The binder covers a mostly helical face of a type II toxin-antitoxin system VapC family toxin from Ignavibacteria. Leucine, isoleucine and phenylalanine side chains form an oily patch on this face, bordered by serines, aspartates and short loops.

Target sequence: MKNKGILIDSDVIIWFLRGKPEVVEKLSILFDSSHLFVSVITITGIFARAKKSEIKIIDDLFTSLGIVEINTKIVKLAGSFINEYRKSSMVEIADDLIAASVKINNLMFFTFNKKHYPMCGNEELL

Starting design, a 94-residue minibinder: SDDDDGLTEEEREYYKSSLILHNARKLIQRARKKLENGEAPDDDDEVFRALKLGRRIARRAKGDPNYDAKSDKKLEALKEYLEIVKEEQIILNQ

Modelled complex:
């Protein structure tokens, strides 16, 4: 358990950018006990909405985190999730890629939007 | 709205900066433990991330007069970051 990394979802990062003390403290605790990661999909989404005033702190945060890149195993698994959850209005293509990243890299997953990730179970969700 | 939690913008910036400092400190601590155990760093190693982060934050702090005017805790955090950068240089020279 302490050797598993944790992938941080975009909604957690958004609350960090808002300066929520409870999110900051949770991330601090998790960083002490685990290696924290962010997906390139999440990085793209955060920069797509970032204000100029947020760029420096976003760069600093992401520099402190490990980066999960998208590879062929991940896209193949994400494809199966896209097919399986095609009818769900809550599961977007980005969610499928992130969930696949969690599974292929054997990570724990920290998100406030668990309903977006029906393919992730208690063995992965914090 | 989430902006109505009673915190000033300055307090929100403090919380965000404190996480960045905490992460940088932890990365350096982990890198030192690896070296003490005779472990070599890998690509994308925490040492390289810690160095990059420490240098960036130290450079920003040197150029930010408002940082020195805010609080004793932020000044202590800046001093600690300068020590982290110094420690990182020692690690790389080994």
């Amino acid at each position: 358990m302490k050797n598993k990394g944790i992938l941080i979802d975009s909604d957690v990062i958004i609350w960090f950018l808002r300066g929520k003390p409870e999110v900051v403290e949770k991330l601090s605790i998790l960083f002490d006990s685990s290696h924290l990661f962010v997906s390139v999909i999440t990085i793209t989404g955060i920069f797509a909405r970032a204000k100029k005033s947020e760029i420096k702190i976003i760069d600093d945060l992401f520099t402190s985190l490990g980066i999960v890149e998208i590879n062929t195993k991940i896209v193949k698994l994400a494809g199966s999730f896209i097919n399986e959850y095609r009818k769900s209005s809550m599961v977007e293509i980005a969610d499928d890629l992130i969930a696949a990243s969690v599974k292929i890299n054997n990570l724990m997953f920290f998100t406030f939007n668990k309903k977006h990730y029906p393919m992730c179970g208690n063995e992965e969700l914090l | 709205s989430d902006d109505d939690d009673g915190l000033t913008e300055e307090e929100r910036e403090y919380y965000k900066s404190s996480l960045i400092l905490h992460n940088a400190r932890k990365l350096i601590q982990r890198a030192r433990k690896k070296l003490e155990n005779g472990e070599a760093p890998d690509d994308d190693d925490e040492v390289f991330r810690a160095l990059k982060l420490g240098r960036r934050i130290a450079r920003r702090a040197k150029g930010d007069p408002n940082y020195d005017a805010k609080s004793d805790k932020k000044l202590e955090a800046l001093k600690e970051y300068l020590e982290i950068v110094k420690e990182e240089q020692i690690i790389l020279n080994q």

The binder lays its first helix across the target's Phe16, Leu27, Phe31 and Ile57, while its second helix runs past the target's Asp60, Thr63 and Ser64. All structures and effects on binding described here are computed by a model, not measured in a laboratory. Each new design makes swaps in the binder and is compared with the working design, the best so far, which stays in place unless a replacement is stated.

## Design 1

What does R12P + R56Q do to the starting design?

Prediction: The pair is predicted to be damaging. In the first helix, Arg12 hydrogen-bonds to the backbone of the target's Arg18 and rests on Gly19, whereas proline only grazes them. In the second, Gln56 still hydrogen-bonds to the target's Asp60 and Thr63, but being neutral it cannot keep arginine's salt bridge to Asp60. Either swap could be responsible.

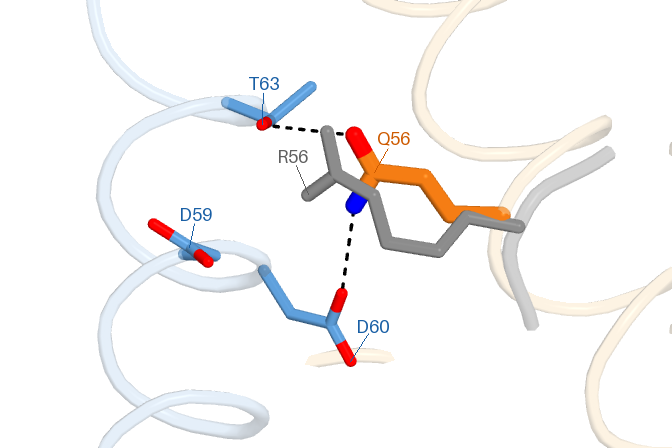
R56Q beside the target's Asp59, Asp60 and Thr63, with the old side chain gray, the new one orange and target residues blue. Throughout, dashed lines are the polar contacts of just the one model drawn; only those that persist from model to model count as bonds in the text.

## Design 2

How does the binder fare with S18N + E46L?

Prediction: Together these swaps are predicted to be severely damaging, leaving no reliable placement on the target. Ser18, in the first helix, only brushes the target's Val24. Glu46, in the second, makes a hydrogen bond to the target's His35 that leucine's side chain cannot form. The two effects cannot be separated here.

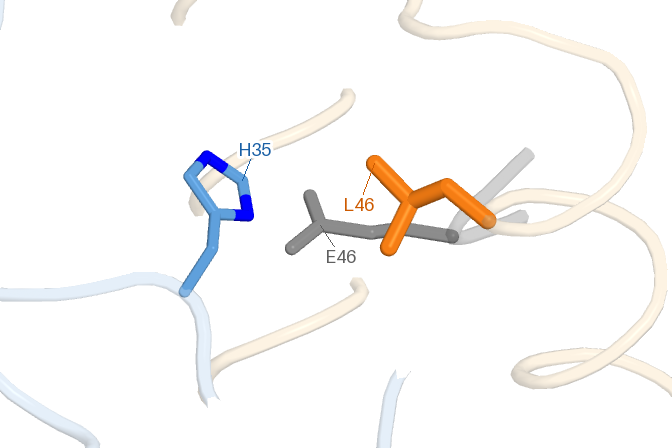
E46L near the target's His35.

## Design 3

What follows from L19K + L53A?

Prediction: Severe damage is predicted, and the binder's position becomes uncertain. Leu19 normally nestles against the target's Phe16, Leu27 and Ser28, while Leu53 lies over its Asp60, Thr63 and Ser64. Lysine brings charge to an oily site and alanine removes bulk, so either may undermine the packing.

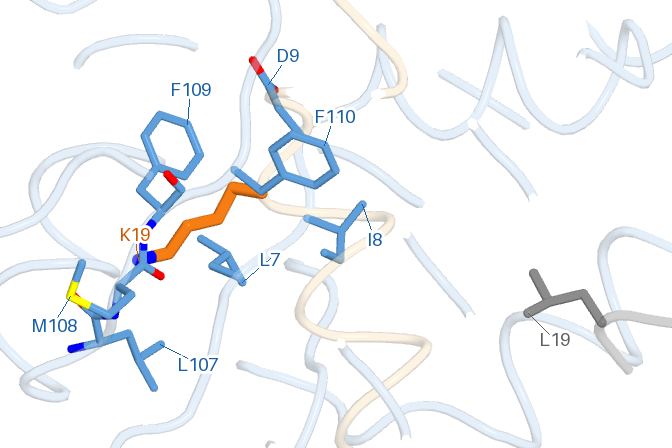
L19K, with the variant laid onto the earlier design's pose and the target's Leu7, Ile8, Asp9, Leu107, Met108, Phe109 and Phe110 drawn.

## Design 4

What happens with H22Y + N23H, neighbours in the first helix?

Prediction: This combination is predicted to be highly damaging, with no dependable binding arrangement. His22 hydrogen-bonds to the target's Ser28 and Asp32, and Asn23 sits against its Phe31 while bonding to Ser64. Both replacements are larger and may crowd this stretch.

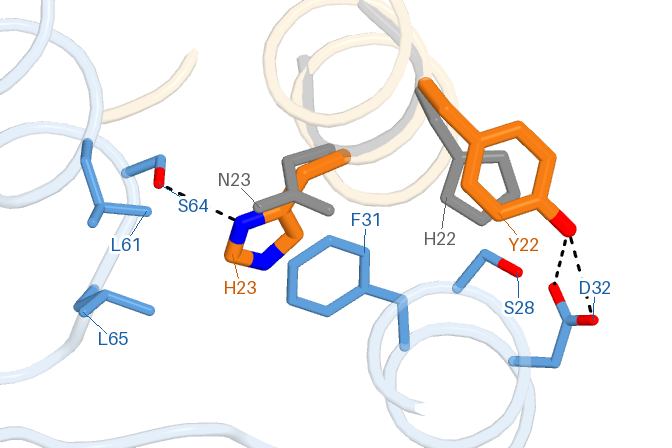
H22Y + N23H among the target's Ser28, Phe31, Asp32, Leu61, Ser64 and Leu65.

## Design 5

What is the effect of R12K alone?

Prediction: The swap is predicted to be tolerated, with no clear gain. Lysine keeps the positive charge and the contact with the target's Gly19 but loses the hydrogen bond to its Arg18 backbone. That bond appears dispensable.

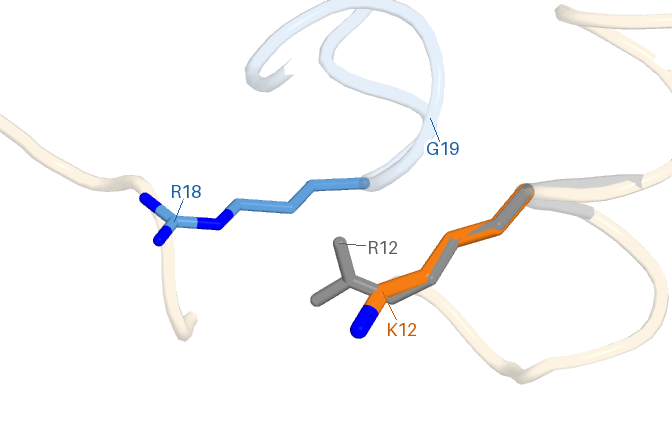
R12K beside the target's Arg18 and Gly19.

## Design 6

And what of R12K + F48Q?

Prediction: The pair is predicted to be advantageous and becomes the working design. Lys12 again rests on the target's Gly19. Since R12K alone changes little, the gain probably comes from F48Q, alone or in concert with it.

Neither Phe48 nor Gln48, in the second helix, has a lasting contact with the target, and the binder's Glu46 even loses its hydrogen bond to the target's His35. The contacts therefore do not explain the gain, though a polar side chain may suit the binder's own structure better here.

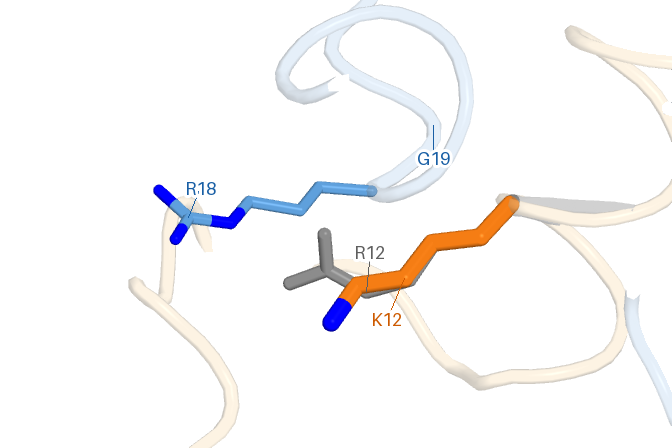
R12K with the target's Arg18 and Gly19.

## Design 7

How does H22Y behave by itself?

Prediction: It is predicted to be damaging. Tyrosine still lies against the target's Ser28 and hydrogen-bonds to Asp32, and the binder's Lys26 gains a salt bridge to that aspartate. However, histidine's hydrogen bonds to the side chain and backbone of Ser28 disappear, suggesting that the smaller ring fits these polar partners better.

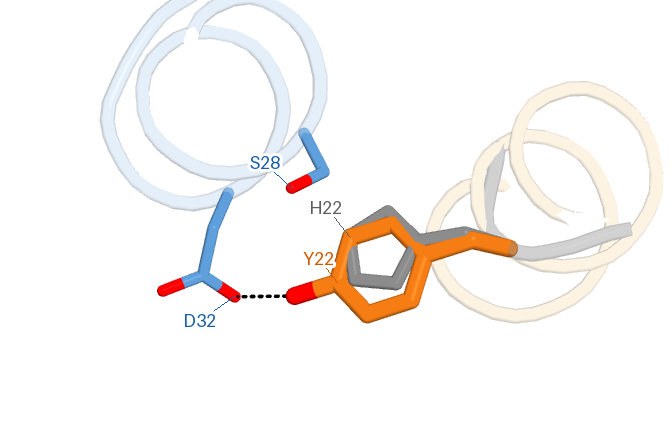
H22Y next to the target's Ser28 and Asp32.

## Design 8

Where does R30M + R60Q leave the binder?

Prediction: The swaps are predicted to be strongly damaging. Arg30, in the first helix, hydrogen-bonds to the backbone of the target's Phe31 and Ser34, whereas methionine merely leans on His35. In the second helix, Gln60 gives up arginine's salt bridge to the target's Asp60. The binder's Arg49 and Arg56 also lose hydrogen bonds, so the cost cannot be assigned to one site.

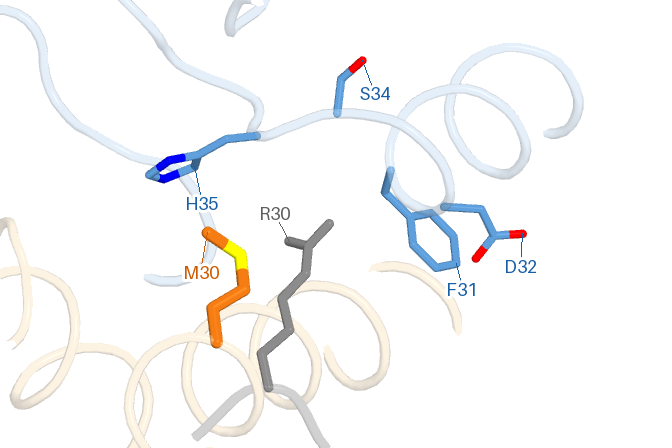
R30M near the target's Phe31, Asp32, Ser34 and His35.

## Design 9

What does L27E do in the first helix?

Prediction: This single swap is predicted to be severely damaging, and no trustworthy complex emerges. The binder's Leu27 presses against the target's Phe31 and Ser64. Glutamate would probably have to shed water beside an aromatic ring that offers nothing to balance its charge.

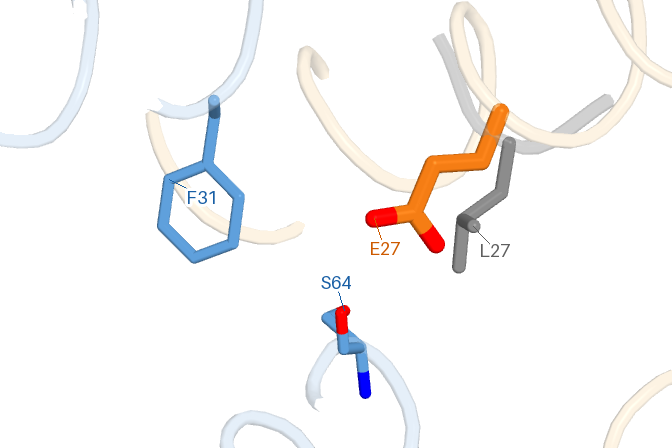
L27E with the target's Phe31 and Ser64.

## Design 10

How does N23L + P41D compare with the working design?

Prediction: The pair is predicted to be tolerated, without improving on it. Leu23 keeps asparagine's contact with the target's Phe31 and Ser64 but cannot make its hydrogen bond to Ser64. Similar size and oilier packing may compensate. Position 41, in a binder loop, has no persistent target contact before or after.

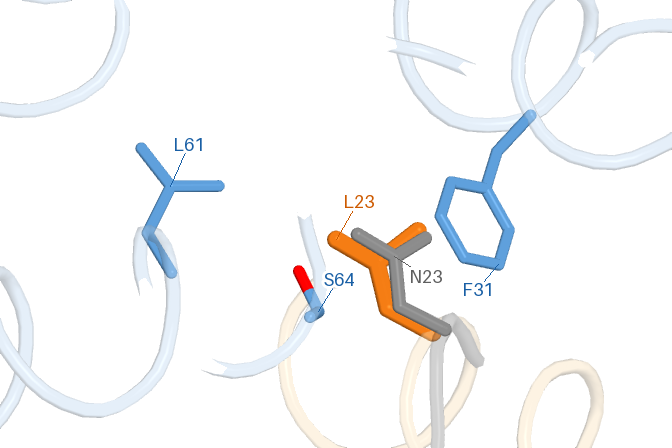
N23L beside the target's Phe31, Leu61 and Ser64.

## Design 11

What comes of P41D + K70E?

Prediction: These swaps are predicted to be tolerated, leaving binding about level. Both lie in binder loops and neither steadily touches the target, which may be why the added negative charge matters little.

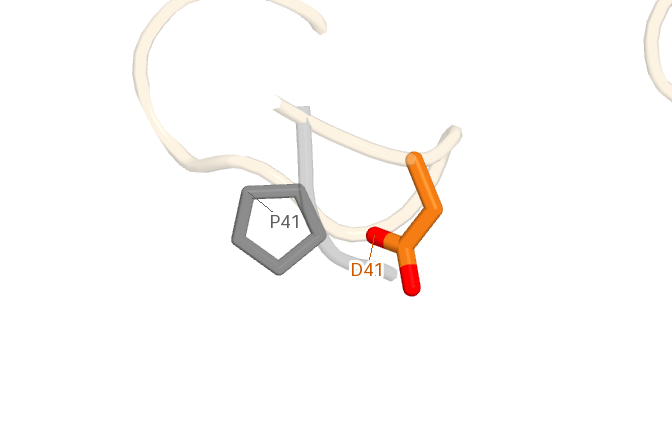
P41D, with no target residue close enough to be drawn.

## Design 12

What happens when the first helix carries L19R?

Prediction: The swap is predicted to be very damaging. Arginine still touches the target's Phe16 and adds a hydrogen bond to Ser28, but it trades contact with the target's Leu27 for Val24. The binder shifts, and its His22 loosens from Ser28. As with lysine in design 3, a long, charged side chain seems ill suited to this oily site.

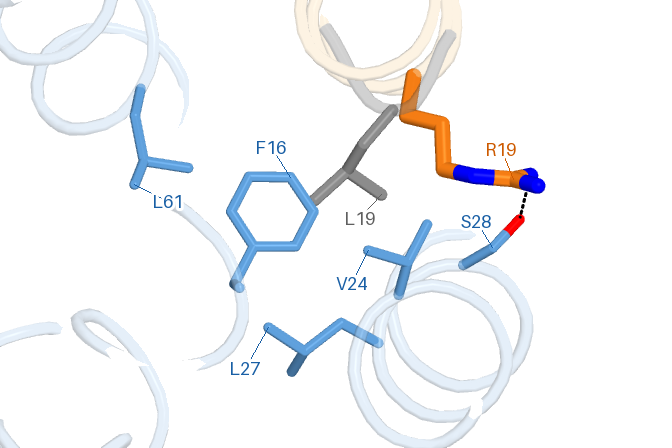
L19R among the target's Phe16, Val24, Leu27, Ser28 and Leu61.

## Design 13

What does R30K change?

Prediction: A heavily damaging effect is predicted. Lysine retains the charge, yet it only skims the target's His35 and loses the hydrogen bonds to the backbone of Phe31 and Ser34. Arginine's broad guanidinium group can reach several backbone oxygens at once. Neither lysine nor methionine reproduces this, so that geometry probably matters more than charge alone.

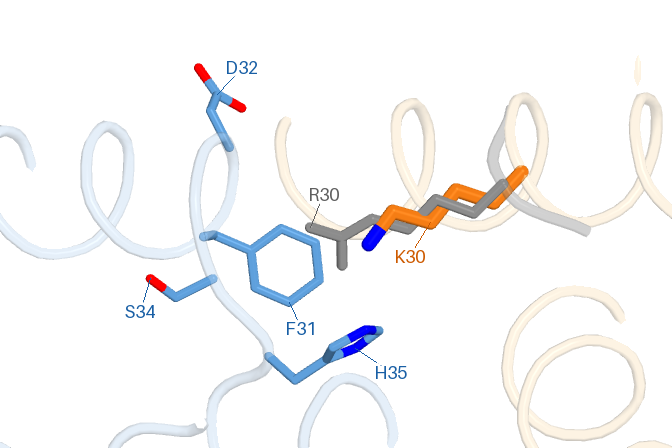
R30K near the target's Phe31, Asp32, Ser34 and His35.

## Design 14

How does E46L + D72E turn out?

Prediction: The combination is predicted to be damaging. Glu46 only brushes the target's His35 in the working design, and leucine loses even that. Position 72, in a binder loop, has no regular target contact with either acid. Such small contact changes explain little, and neither swap is isolated.

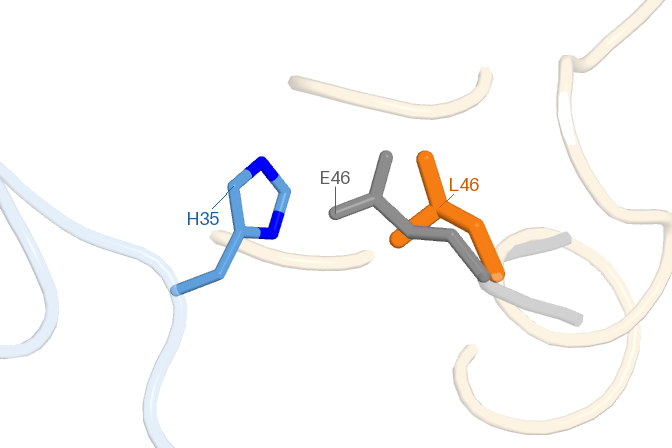
E46L with the target's His35.

## Design 15

What is the result of N23Y?

Prediction: Tyrosine here is predicted to be strongly damaging. It reaches the target's Leu27 and Phe31 but abandons Ser64. The binder's Leu53 also leaves that serine, and His22 loses its bond to the target's Ser28 backbone. New contacts elsewhere do not make up for this. With leucine accepted in design 10, the likely problem is the bulky ring, which would also fit histidine's showing in design 4.

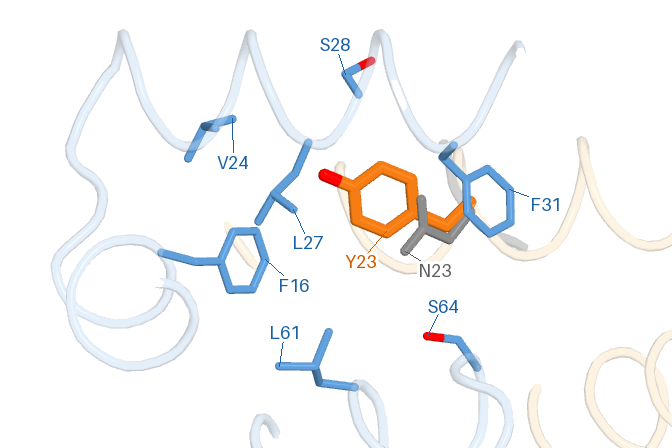
N23Y among the target's Phe16, Val24, Leu27, Ser28, Phe31, Leu61 and Ser64.

## Design 16

What does shortening a side chain with E46D do?

Prediction: The swap is predicted to be damaging. Aspartate grazes the target's His35 much as glutamate does, but the binder's Arg49 and Arg56 lose hydrogen bonds to the target's Ser64 backbone and Thr63, respectively. Aspartate favors helices less than glutamate and may unsettle the second helix.

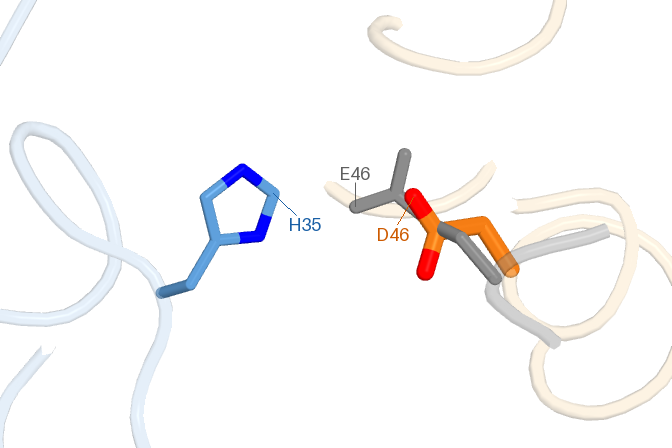
E46D near the target's His35.

## Design 17

And E46Y, at the same position?

Prediction: This is predicted to be damaging too. Tyrosine, like glutamate, has only marginal contact with the target's His35, and the binder's Arg49 actually gains a hydrogen bond to the target's Leu65 backbone. Glutamate outperforms every replacement tried, for reasons the contacts leave unclear.

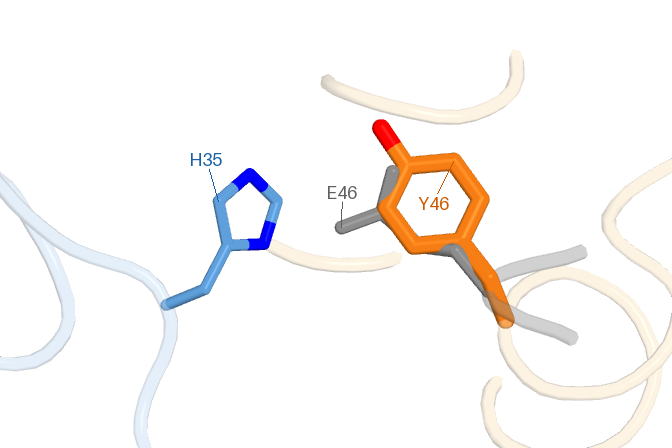
E46Y beside the target's His35.

## Design 18

What does S17Q do in the first helix?

Prediction: The swap is predicted to be highly advantageous, and this becomes the working design. Serine and glutamine both just brush the target's Ile57, so no new contact accounts for the gain. Glutamine favors helices more than serine and may steady the segment that carries the binder's Lys16, Leu19 and Ile20.

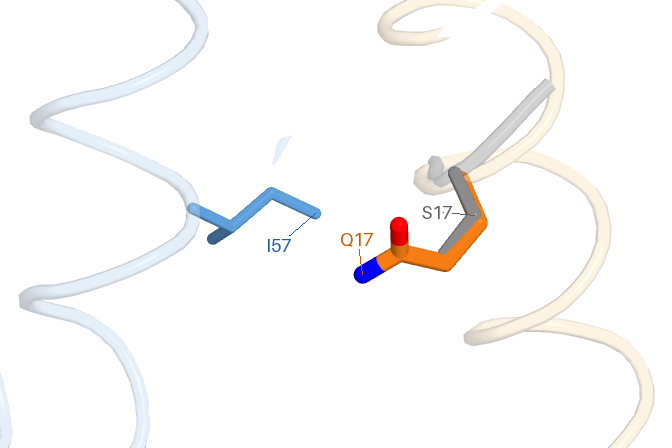
S17Q next to the target's Ile57.

## What the target wants

The best design overall is design 18, carrying R12K + S17Q + F48Q. It is predicted to bind far better than the start, with a confidently modelled interface.

Final sequence: SDDDDGLTEEEKEYYKQSLILHNARKLIQRARKKLENGEAPDDDDEVQRALKLGRRIARRAKGDPNYDAKSDKKLEALKEYLEIVKEEQIILNQ

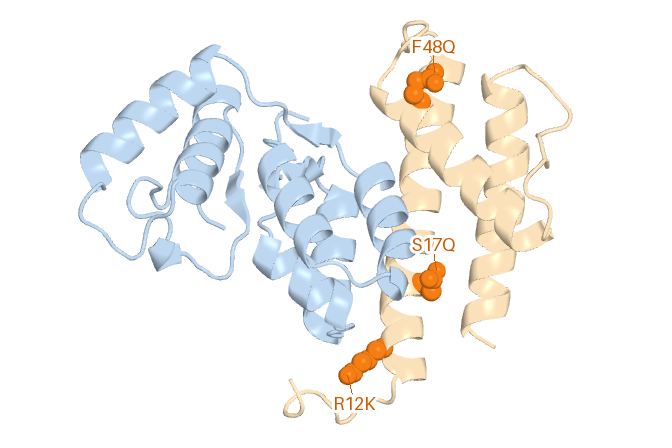
The whole final complex, with the target pale blue, the binder pale orange and side chains that differ from the start as orange spheres.

The predictions favor a first helix that presents leucine at position 19 to the target's Phe16 and Leu27, and leucine at 27 to its Phe31. The binder's Lys16 and Ile20, never swapped, cover the target's Ile57. Position 23 suits a modest side chain, asparagine or apparently leucine. At the polar border, the model prefers histidine at 22 for the target's Ser28 and Asp32, and arginine at 30 for the backbone of its Phe31 and Ser34.

On the second helix, the favored designs keep Glu46, pack Leu53 against the target's Thr63 and Ser64, and pair Arg56 and Arg60 with its Asp60, although those last three binder residues were only changed alongside others. Glutamine is favored at 17 and probably at 48, despite little or no target contact. The predictions argue against charge at binder positions 19 and 27, larger rings at 22 and 23, and treating lysine as a stand-in for Arg30.